# Designing a minibinder against RteC

The target is RteC, the tetracycline resistance element mobilization regulatory protein of Aquipluma nitroreducens, or possibly one domain of it.

Target sequence: MLTVYLNNELVKLDKHPEEEQITVSFPKVKEIWTESKTDLVELLYALYELGCFNFGKISLIRLANYLENVFNISLGDVYRTYLSIRGRTNRTQFLDQLKERLIAKMNKDDQK

The binder is a helical minibinder of 78 residues.

Starting sequence: GLSPGEELAKREFEELIRSAEAEAEDEEDRMVIGLVREDFERLLARSDGSEEDVARLFLAIRDNRAFFERYAAAKRAQ

Here is the predicted structure of the unmutated complex.
């Protein structure tokens, strides 16, 4: 029965992240995201477009949920936030900042 | 050709989209629905028809249904 089969596969996939988190998660201080939520959504979409998770076989909402869990933050309506990012004069302002900071680090180290 | 599981997922997804379109109130709502459709179609195009990939399609449908429910609830609270 196709419906029974598909429900079983959904339960397996849905349980693994949560069950692994419960099973291996021991109490400790979690890291937090300290830039804006919009900045994290910009990063989310960049990662999604690059396709670096599951060989590109991941939905946007699934990846967003993953980042929310890792960073202990709620991103809200990621689609509307993306529309806001798309409407900016500089559409990649956070990614540009990431690139500039990494290059600056490497340039500084090259001078030592 | 799509596998039987992929065809079922596509039909369920289109029903979700039709429901969302019927409740859309402005152009931004329709643009959001468009982004949801693009996301699903991209995931479907990358599917190899395997049990795992079909399950990923249904997870995406479930997650987006929950998103639309939260979105509608937030609009009613305003």
């Amino acid at each position: 029965m196709l419906t029974v089969y598909l429900n079983n596969e959904l339960v397996k996939l849905d349980k693994h992240p949560e069950e692994e988190q419960i099973t291996v998660s021991f109490p400790k201080v979690k890291e937090i995201w300290t830039e804006s939520k919009t900045d994290l959504v910009e990063l989310l979409y960049a990662l999604y477009e690059l396709g670096c998770f599951n060989f590109g076989k991941i939905s946007l909402i699934r990846l967003a949920n993953y980042l929310e869990n890792v960073f202990n933050i709620s991103l809200g309506d990621v689609y509307r936030t993306y529309l806001s990012i798309r409407g900016r004069t500089n559409r990649t302002q956070f990614l540009d900042q990431l690139k500039e900071r990494l290059i600056a680090k490497m340039n500084k180290d090259d001078q030592k | 050709g799509l596998s039987p599981g992929e065809e079922l997922a596509k039909r369920e997804f289109e029903e979700l989209i039709r429901s969302a379109e019927a409740e859309a109130e402005d152009e931004e709502d329709r643009m959001v629905i468009g982004l949801v459709r693009e996301d699903f179609e991209r995931l479907l195009a990358r599917s190899d028809g395997s049990e795992e990939d079909v399950a990923r399609l249904f997870l995406a449908i479930r997650d987006n249904r929950a998103f639309f429910e939260r979105y509608a609830a937030a609009k009613r609270a305003q």

The site on the target is mostly helical. It includes a hydrophobic patch formed by Tyr79, Tyr82 and Leu83, with Arg80 alongside, a stretch from Lys57 to Arg62, and the N-terminal helix. All structures and binding outcomes here are computed predictions, with no affinity experiments behind them.

Each round makes one or more replacements in the binder and compares the variant with the baseline, the best design so far.

## Helices 2 and 3 and the charged rim

Round 1 puts isoleucine in place of Glu28, in helix 2, and the design ranks higher. Glutamate packs against the target's Arg80 and forms a salt bridge with it. Isoleucine keeps only the packing, and the binder's Arg42 also loses a hydrogen bond to the backbone of the target's Tyr48. These losses do not explain the gain, but Ile28 enters the baseline.

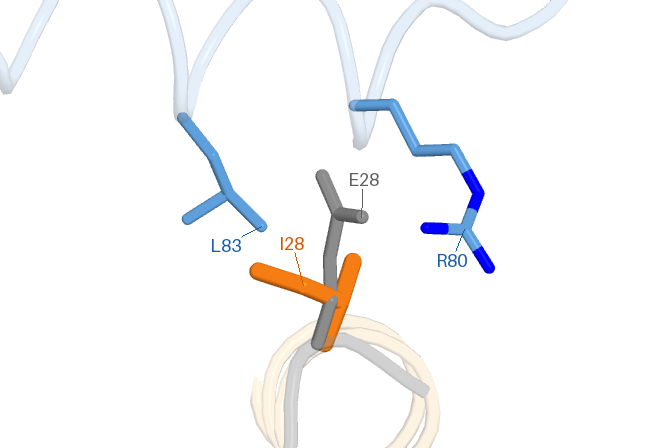
Isoleucine in place of Glu28 near the target's Arg80 and Leu83, with the old side chain gray, the new one orange and target residues blue. Throughout, dashed lines are the polar contacts of just the one model drawn; some don't hold up in repeat predictions, and the text doesn't count them.

Round 2 combines tryptophan in place of Met31, phenylalanine in place of Leu43 and isoleucine in place of Asp63. Predicted affinity falls sharply. The original side chains rest on the target's Leu83, Lys57 and Ile58, and Ile61, respectively, and Asp63 also pairs with the target's Arg62. The variant has no reliable placement, so crowding and the loss of that charge are only possible causes.

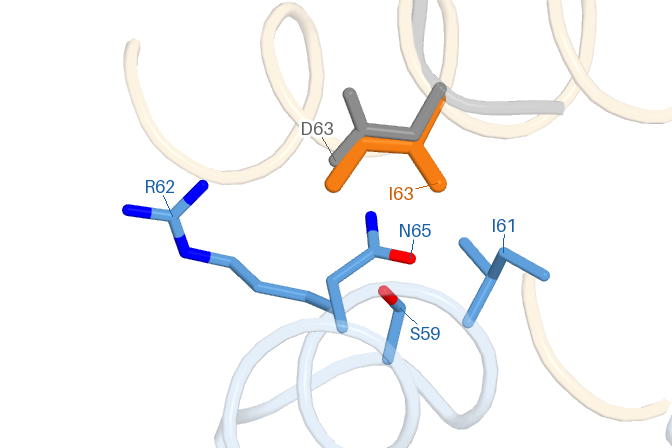
Isoleucine in place of Asp63, overlaid on the earlier pose near the target's Ile61 and Arg62.

Round 3 tries arginine in place of Leu59, proline in place of Asp63 and phenylalanine in place of Tyr71, all in helix 3. The design ranks lower. Its pose is uncertain, but each replacement carries a risk. Arginine brings positive charge near the target's Arg62, proline removes a salt bridge and tends to disrupt helices, and phenylalanine lacks the hydroxyl that bonds to the backbone of the target's Asp77.

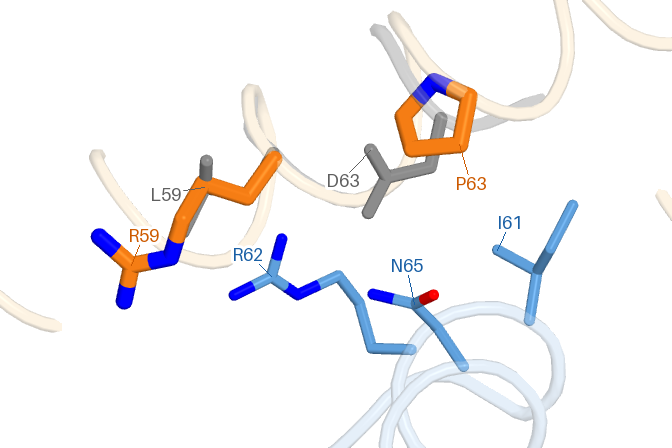
Proline in place of Asp63 and arginine in place of Leu59, near the target's Ile61 and Arg62.

In round 4, with glutamate in place of Asp29, computed binding goes down. Asp29 forms a salt bridge with the target's Arg80. Glutamate keeps the charge and adds one methylene group, yet yields no dependable pose, suggesting that reach matters as well as charge.

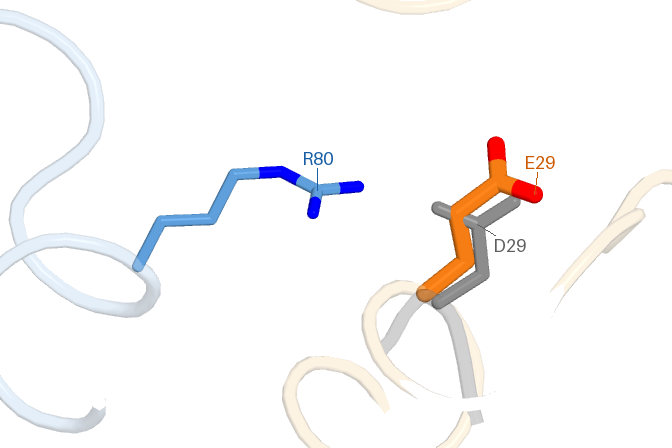
Glutamate in place of Asp29, overlaid on the earlier pose beside the target's Arg80.

Round 5 brings tyrosine in place of Asp48, tryptophan in place of Asp53 and methionine in place of Leu59. This variant is predicted to bind much worse. Both aspartates, one in a loop and one in helix 3, form salt bridges with the target's Lys57. Removing the acids around that lysine is a plausible cause, although the new contacts are unresolved.

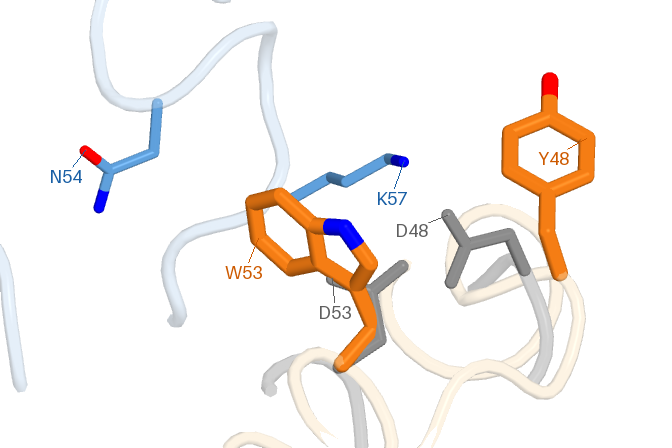
Tryptophan in place of Asp53 and tyrosine in place of Asp48, near the target's Asn54 and Lys57.

Round 6 pairs valine in place of Asp29 with histidine in place of Ala60, and the design ranks far lower. Valine cannot form a salt bridge with the target's Arg80, while histidine adds bulk where alanine just grazes the target's Ser59. Either could account for the failure to settle into a clear pose.

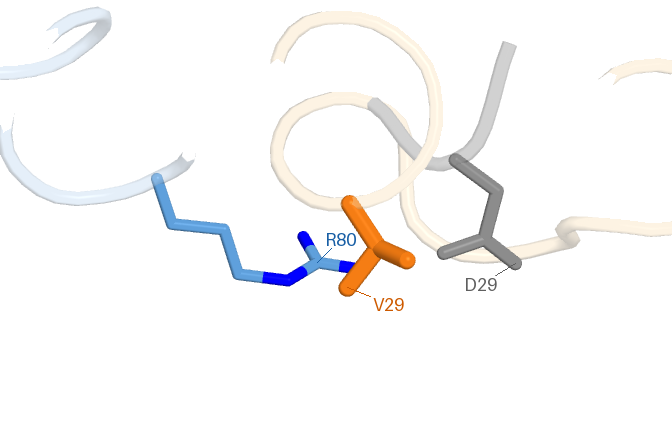
Valine in place of Asp29, overlaid on the earlier pose beside the target's Arg80.

Round 7 uses tryptophan in place of both Arg42 and Asp48. Predicted affinity falls. Arg42 lies against the target's Tyr48 and pairs with its Glu49, while the binder's Asp48 pairs with the target's Lys57. No trustworthy pose emerges, but neutral rings cannot reproduce either salt bridge.

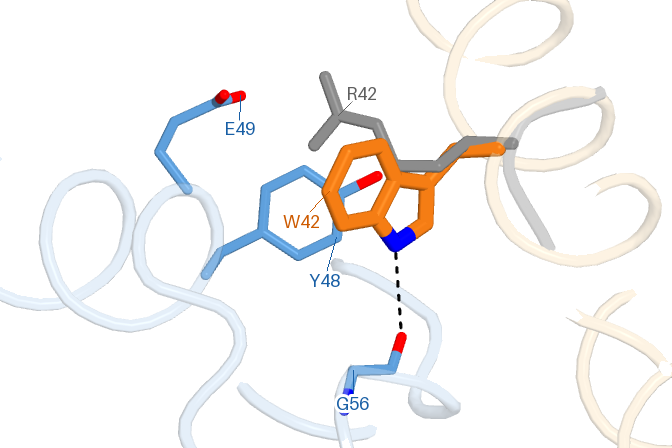
Tryptophan in place of Arg42, near the target's Tyr48, Glu49 and Gly56.

## The center of the interface

Round 8 places valine in place of Leu35, and computed binding goes down steeply. Leucine reaches from helix 2 to the target's Tyr79, Tyr82 and Leu83. Valine is shorter and less suited to a helix, so it probably underfills this patch. The pose is uncertain, but the loss traces to this single replacement.

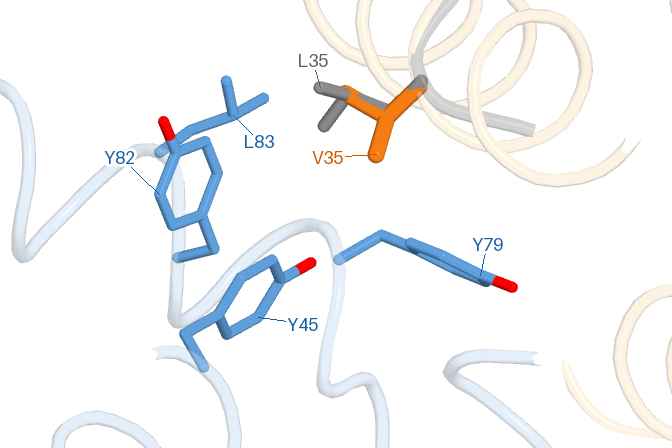
Valine in place of Leu35, facing the target's Tyr79, Tyr82 and Leu83.

With phenylalanine in place of Met31 and glutamate in place of the binder's Arg62, round 9 ranks lower. Flexible methionine lies on the target's Leu83, where a rigid ring may fit poorly. Glutamate should relieve repulsion from the target's own Arg62, but without a credible pose or separate variants, any such benefit cannot be assessed.

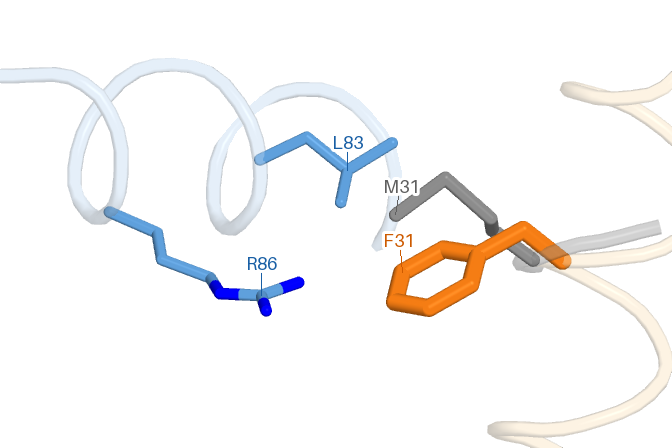
Phenylalanine in place of Met31, near the target's Leu83 and Arg86.

Round 10 has isoleucine in place of Val32 and tyrosine in place of Leu43, and is predicted to bind worse. Val32 touches the target's Tyr79, and Leu43 sits against its Lys57 and Ile58. Both replacements add volume, which may disturb the seating of helix 2, though the new arrangement is unclear.

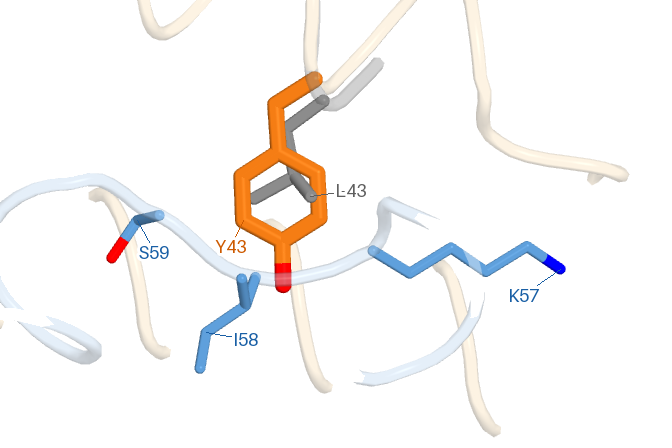
Tyrosine in place of Leu43, near the target's Lys57, Ile58 and Ser59.

Round 11 introduces threonine in place of Val36, isoleucine in place of Arg46 and aspartate in place of Arg56. Predicted affinity falls a long way. Val36 offers a nonpolar surface to the target's Tyr79, and the arginines donate hydrogen bonds to the backbone of its Gly56 and Lys57. The variant finds no convincing pose, perhaps because threonine makes that surface polar and both donors are gone.

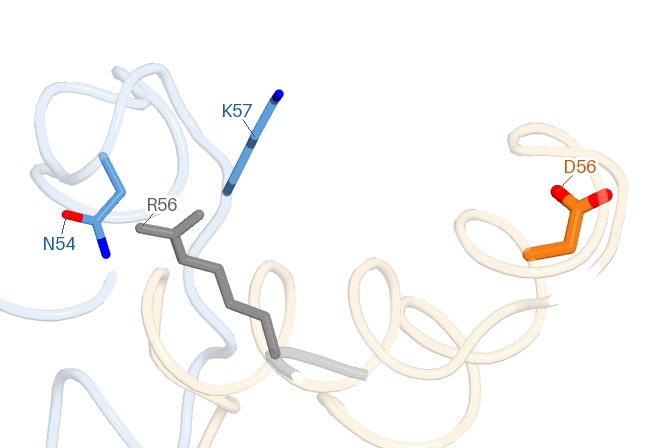
Aspartate in place of Arg56, overlaid on the earlier pose near the target's Asn54 and Lys57.

Round 12 takes glutamate in place of Asn64 and arginine in place of Phe67, and computed binding goes down. Asn64 hydrogen-bonds to the target's Tyr79, and Phe67 nestles against its Ile61, Asp77 and Tyr79. The new contacts cannot be determined, but two charges may suit this largely nonpolar spot poorly.

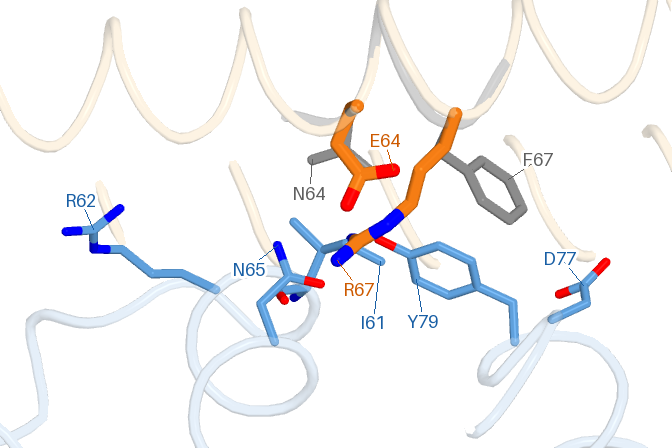
Arginine in place of Phe67 and glutamate in place of Asn64, overlaid on the earlier pose near the target's Ile61, Asp77 and Tyr79.

Round 13 joins glutamate in place of Asp29, leucine in place of Val36 and glutamate in place of Leu59. The variant ranks far lower. Glu29 is already unfavorable alone, and leucine may crowd the target's Tyr79. With no firm pose, this says little about position 59, where leucine only brushes the target's Arg62.

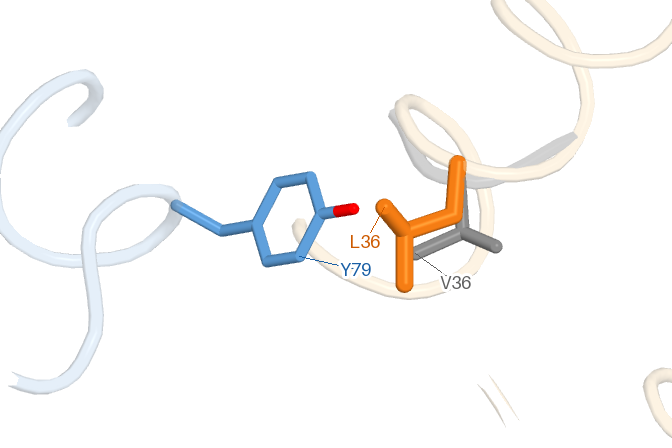
Leucine in place of Val36, overlaid on the earlier pose beside the target's Tyr79.

In round 14, tyrosine in place of Asp39 is predicted to bind much worse. Aspartate tucks against the target's Tyr48, Ser59 and Leu60, hydrogen-bonding to that tyrosine and to the leucine's backbone. A large ring probably cannot fit this compact polar network, and the variant has no well-defined pose.

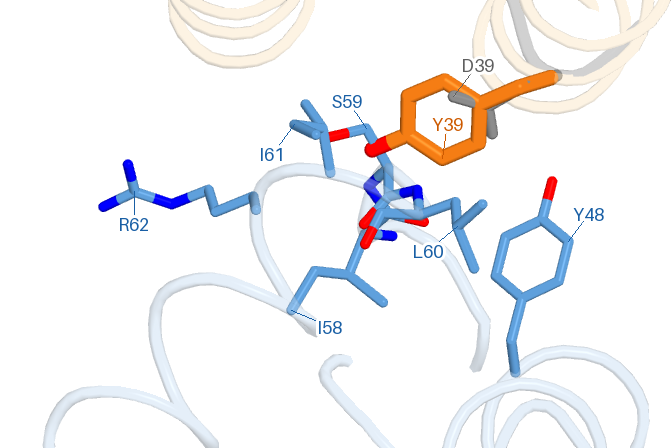
Tyrosine in place of Asp39, near the target's Tyr48, Ser59 and Leu60.

## The two target arginines and the N-terminal helix

Round 15 tests arginine in place of Leu8, in helix 1, together with glutamate in place of Leu59. Predicted affinity rises sharply. Neither residue at position 8 holds a steady contact, whereas Glu59 forms a salt bridge with the target's Arg62. The binder's Arg62 no longer sits close to that like charge, its Tyr71 gains a hydrogen bond to the target's Arg80, and its Arg56 stops packing on the target's Lys57.

Better charge matching is a plausible explanation, though neither replacement is isolated. If so, the accompanying replacements in round 13 outweigh the benefit of Glu59. Arg8 and Glu59 both join the baseline.

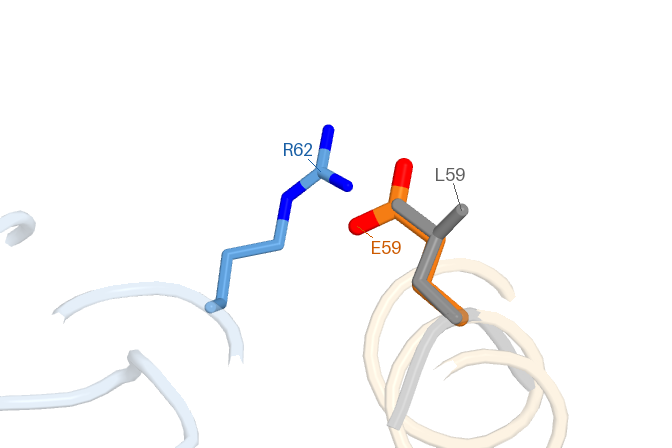
Glutamate in place of Leu59, beside the target's Arg62.

Round 16 combines glutamate in place of Ile28 with arginine in place of Ala55, and the design ranks higher. Glutamate restores the original salt bridge to the target's Arg80, while position 55 has no lasting contact before or after. Since round 1 favors the opposite replacement, the gain may depend on Arg55 or on the altered baseline. Both replacements carry forward.

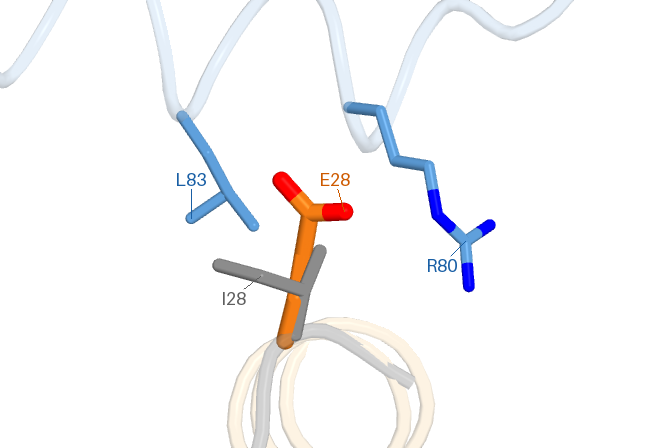
Glutamate in place of Ile28, near the target's Arg80 and Leu83.

Round 17 sets alanine in place of Glu12, glutamate in place of Ala45 and tyrosine in place of Phe67. Computed binding goes up. Tyr67 keeps the ring against the target's Asp77 and Tyr79, also touches its Ile61, and adds hydrogen bonds to its Asp77 and Arg80, while the binder's Tyr71 lets go of that arginine.

Helix 1 engages too: the binder's Ala12 meets the target's Tyr5, Leu16 meets the target's Leu2, and Arg8 pairs with the target's Glu9. Removing Glu12 may allow this closer approach. The binder's Glu45 makes no steady contact. Credit cannot be divided, and all three replacements enter the baseline.

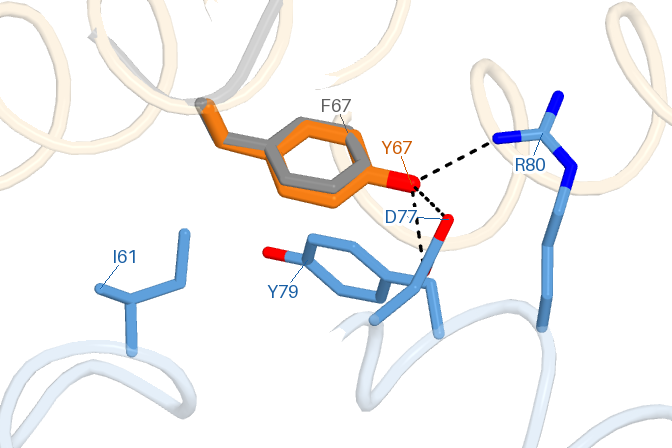
Tyrosine in place of Phe67, with the old binder overlaid on the new pose, near the target's Ile61, Asp77, Tyr79 and Arg80.

Round 18, with phenylalanine in place of Arg65, leaves predicted affinity about level. Both side chains lie against the target's Leu2 and Thr3, but only arginine hydrogen-bonds to the threonine. The binder's Arg42 and Tyr67 also each lose a hydrogen bond. Packing may matter more here than polarity. The baseline keeps Arg65.

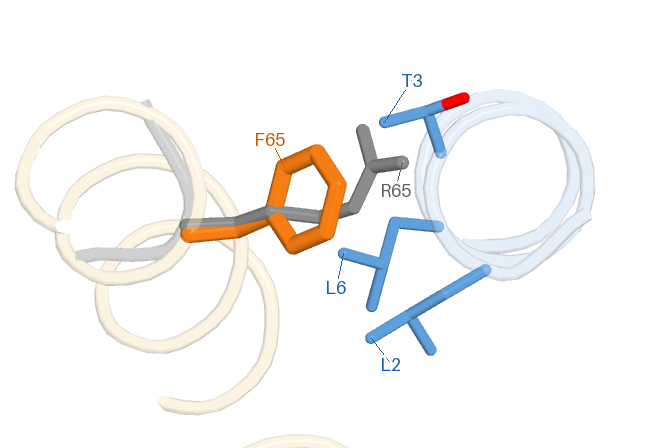
Phenylalanine in place of Arg65, near the target's Leu2, Thr3 and Leu6.

Round 19 puts tyrosine in place of Leu43, lysine in place of Arg56 and tyrosine in place of Phe58. The design ranks far lower. Tyr43 gains a hydrogen bond to the backbone of the target's Lys57, but Lys56 gives up arginine's packing on the target's Asn54 and Lys57. Tyr58 loses phenylalanine's hold on the target's Leu6, Glu9 and Leu10, perhaps because a hydroxyl suits the leucines poorly. The binder's Arg8 and Leu16 also disengage, suggesting a wider loosening from the N-terminal helix.

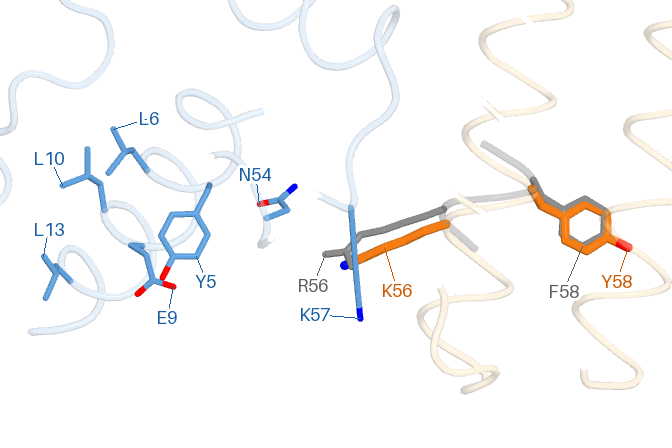
Tyrosine in place of Phe58 and lysine in place of Arg56, near the target's Leu6, Glu9, Leu10, Asn54 and Lys57.

## The interface as a whole

The best design is the baseline from round 17. It ranks far higher than the start and has a confidently predicted interface. It carries Arg8, Ala12, Glu45, Arg55, Glu59 and Tyr67, with Glu28 restored.

Final sequence: GLSPGEERAKRAFEELIRSAEAEAEDEEDRMVIGLVREDFERLLERSDGSEEDVRRLFEAIRDNRAYFERYAAAKRAQ

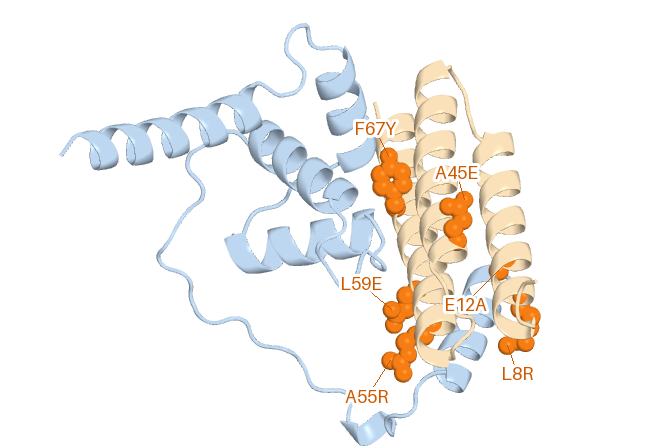
The final complex, with the target pale blue, the binder pale orange and side chains that differ from the start as orange spheres.

The predictions favor a closely fitted nonpolar face on helix 2, with Leu35, flanked by Met31, Val32 and Val36, covering the target's Tyr79, Tyr82 and Leu83. They also favor short acids at binder positions 39 and 29, facing the target's Tyr48 and Arg80 respectively. Single replacements support Leu35, Asp39 and Asp29 most directly.

Grouped replacements suggest complementary charges around the rim: the binder's Asp48 and Asp53 for the target's Lys57, Glu59 and Asp63 for the target's Arg62, and Arg42 and Arg8 for the target's Glu49 and Glu9. They also point to a hydrogen-bonding aromatic at binder position 67, a nonpolar ring at 58, a small residue at 12 and arginine at 56. Positions 28 and 65 accept either charged or hydrophobic side chains.

The predictions argue against shortening the binder's Leu35, lengthening Asp29 or putting a bulky ring at position 39, and, less directly, against enlarging positions 31 and 43 or trading the rim's salt bridges for large neutral side chains.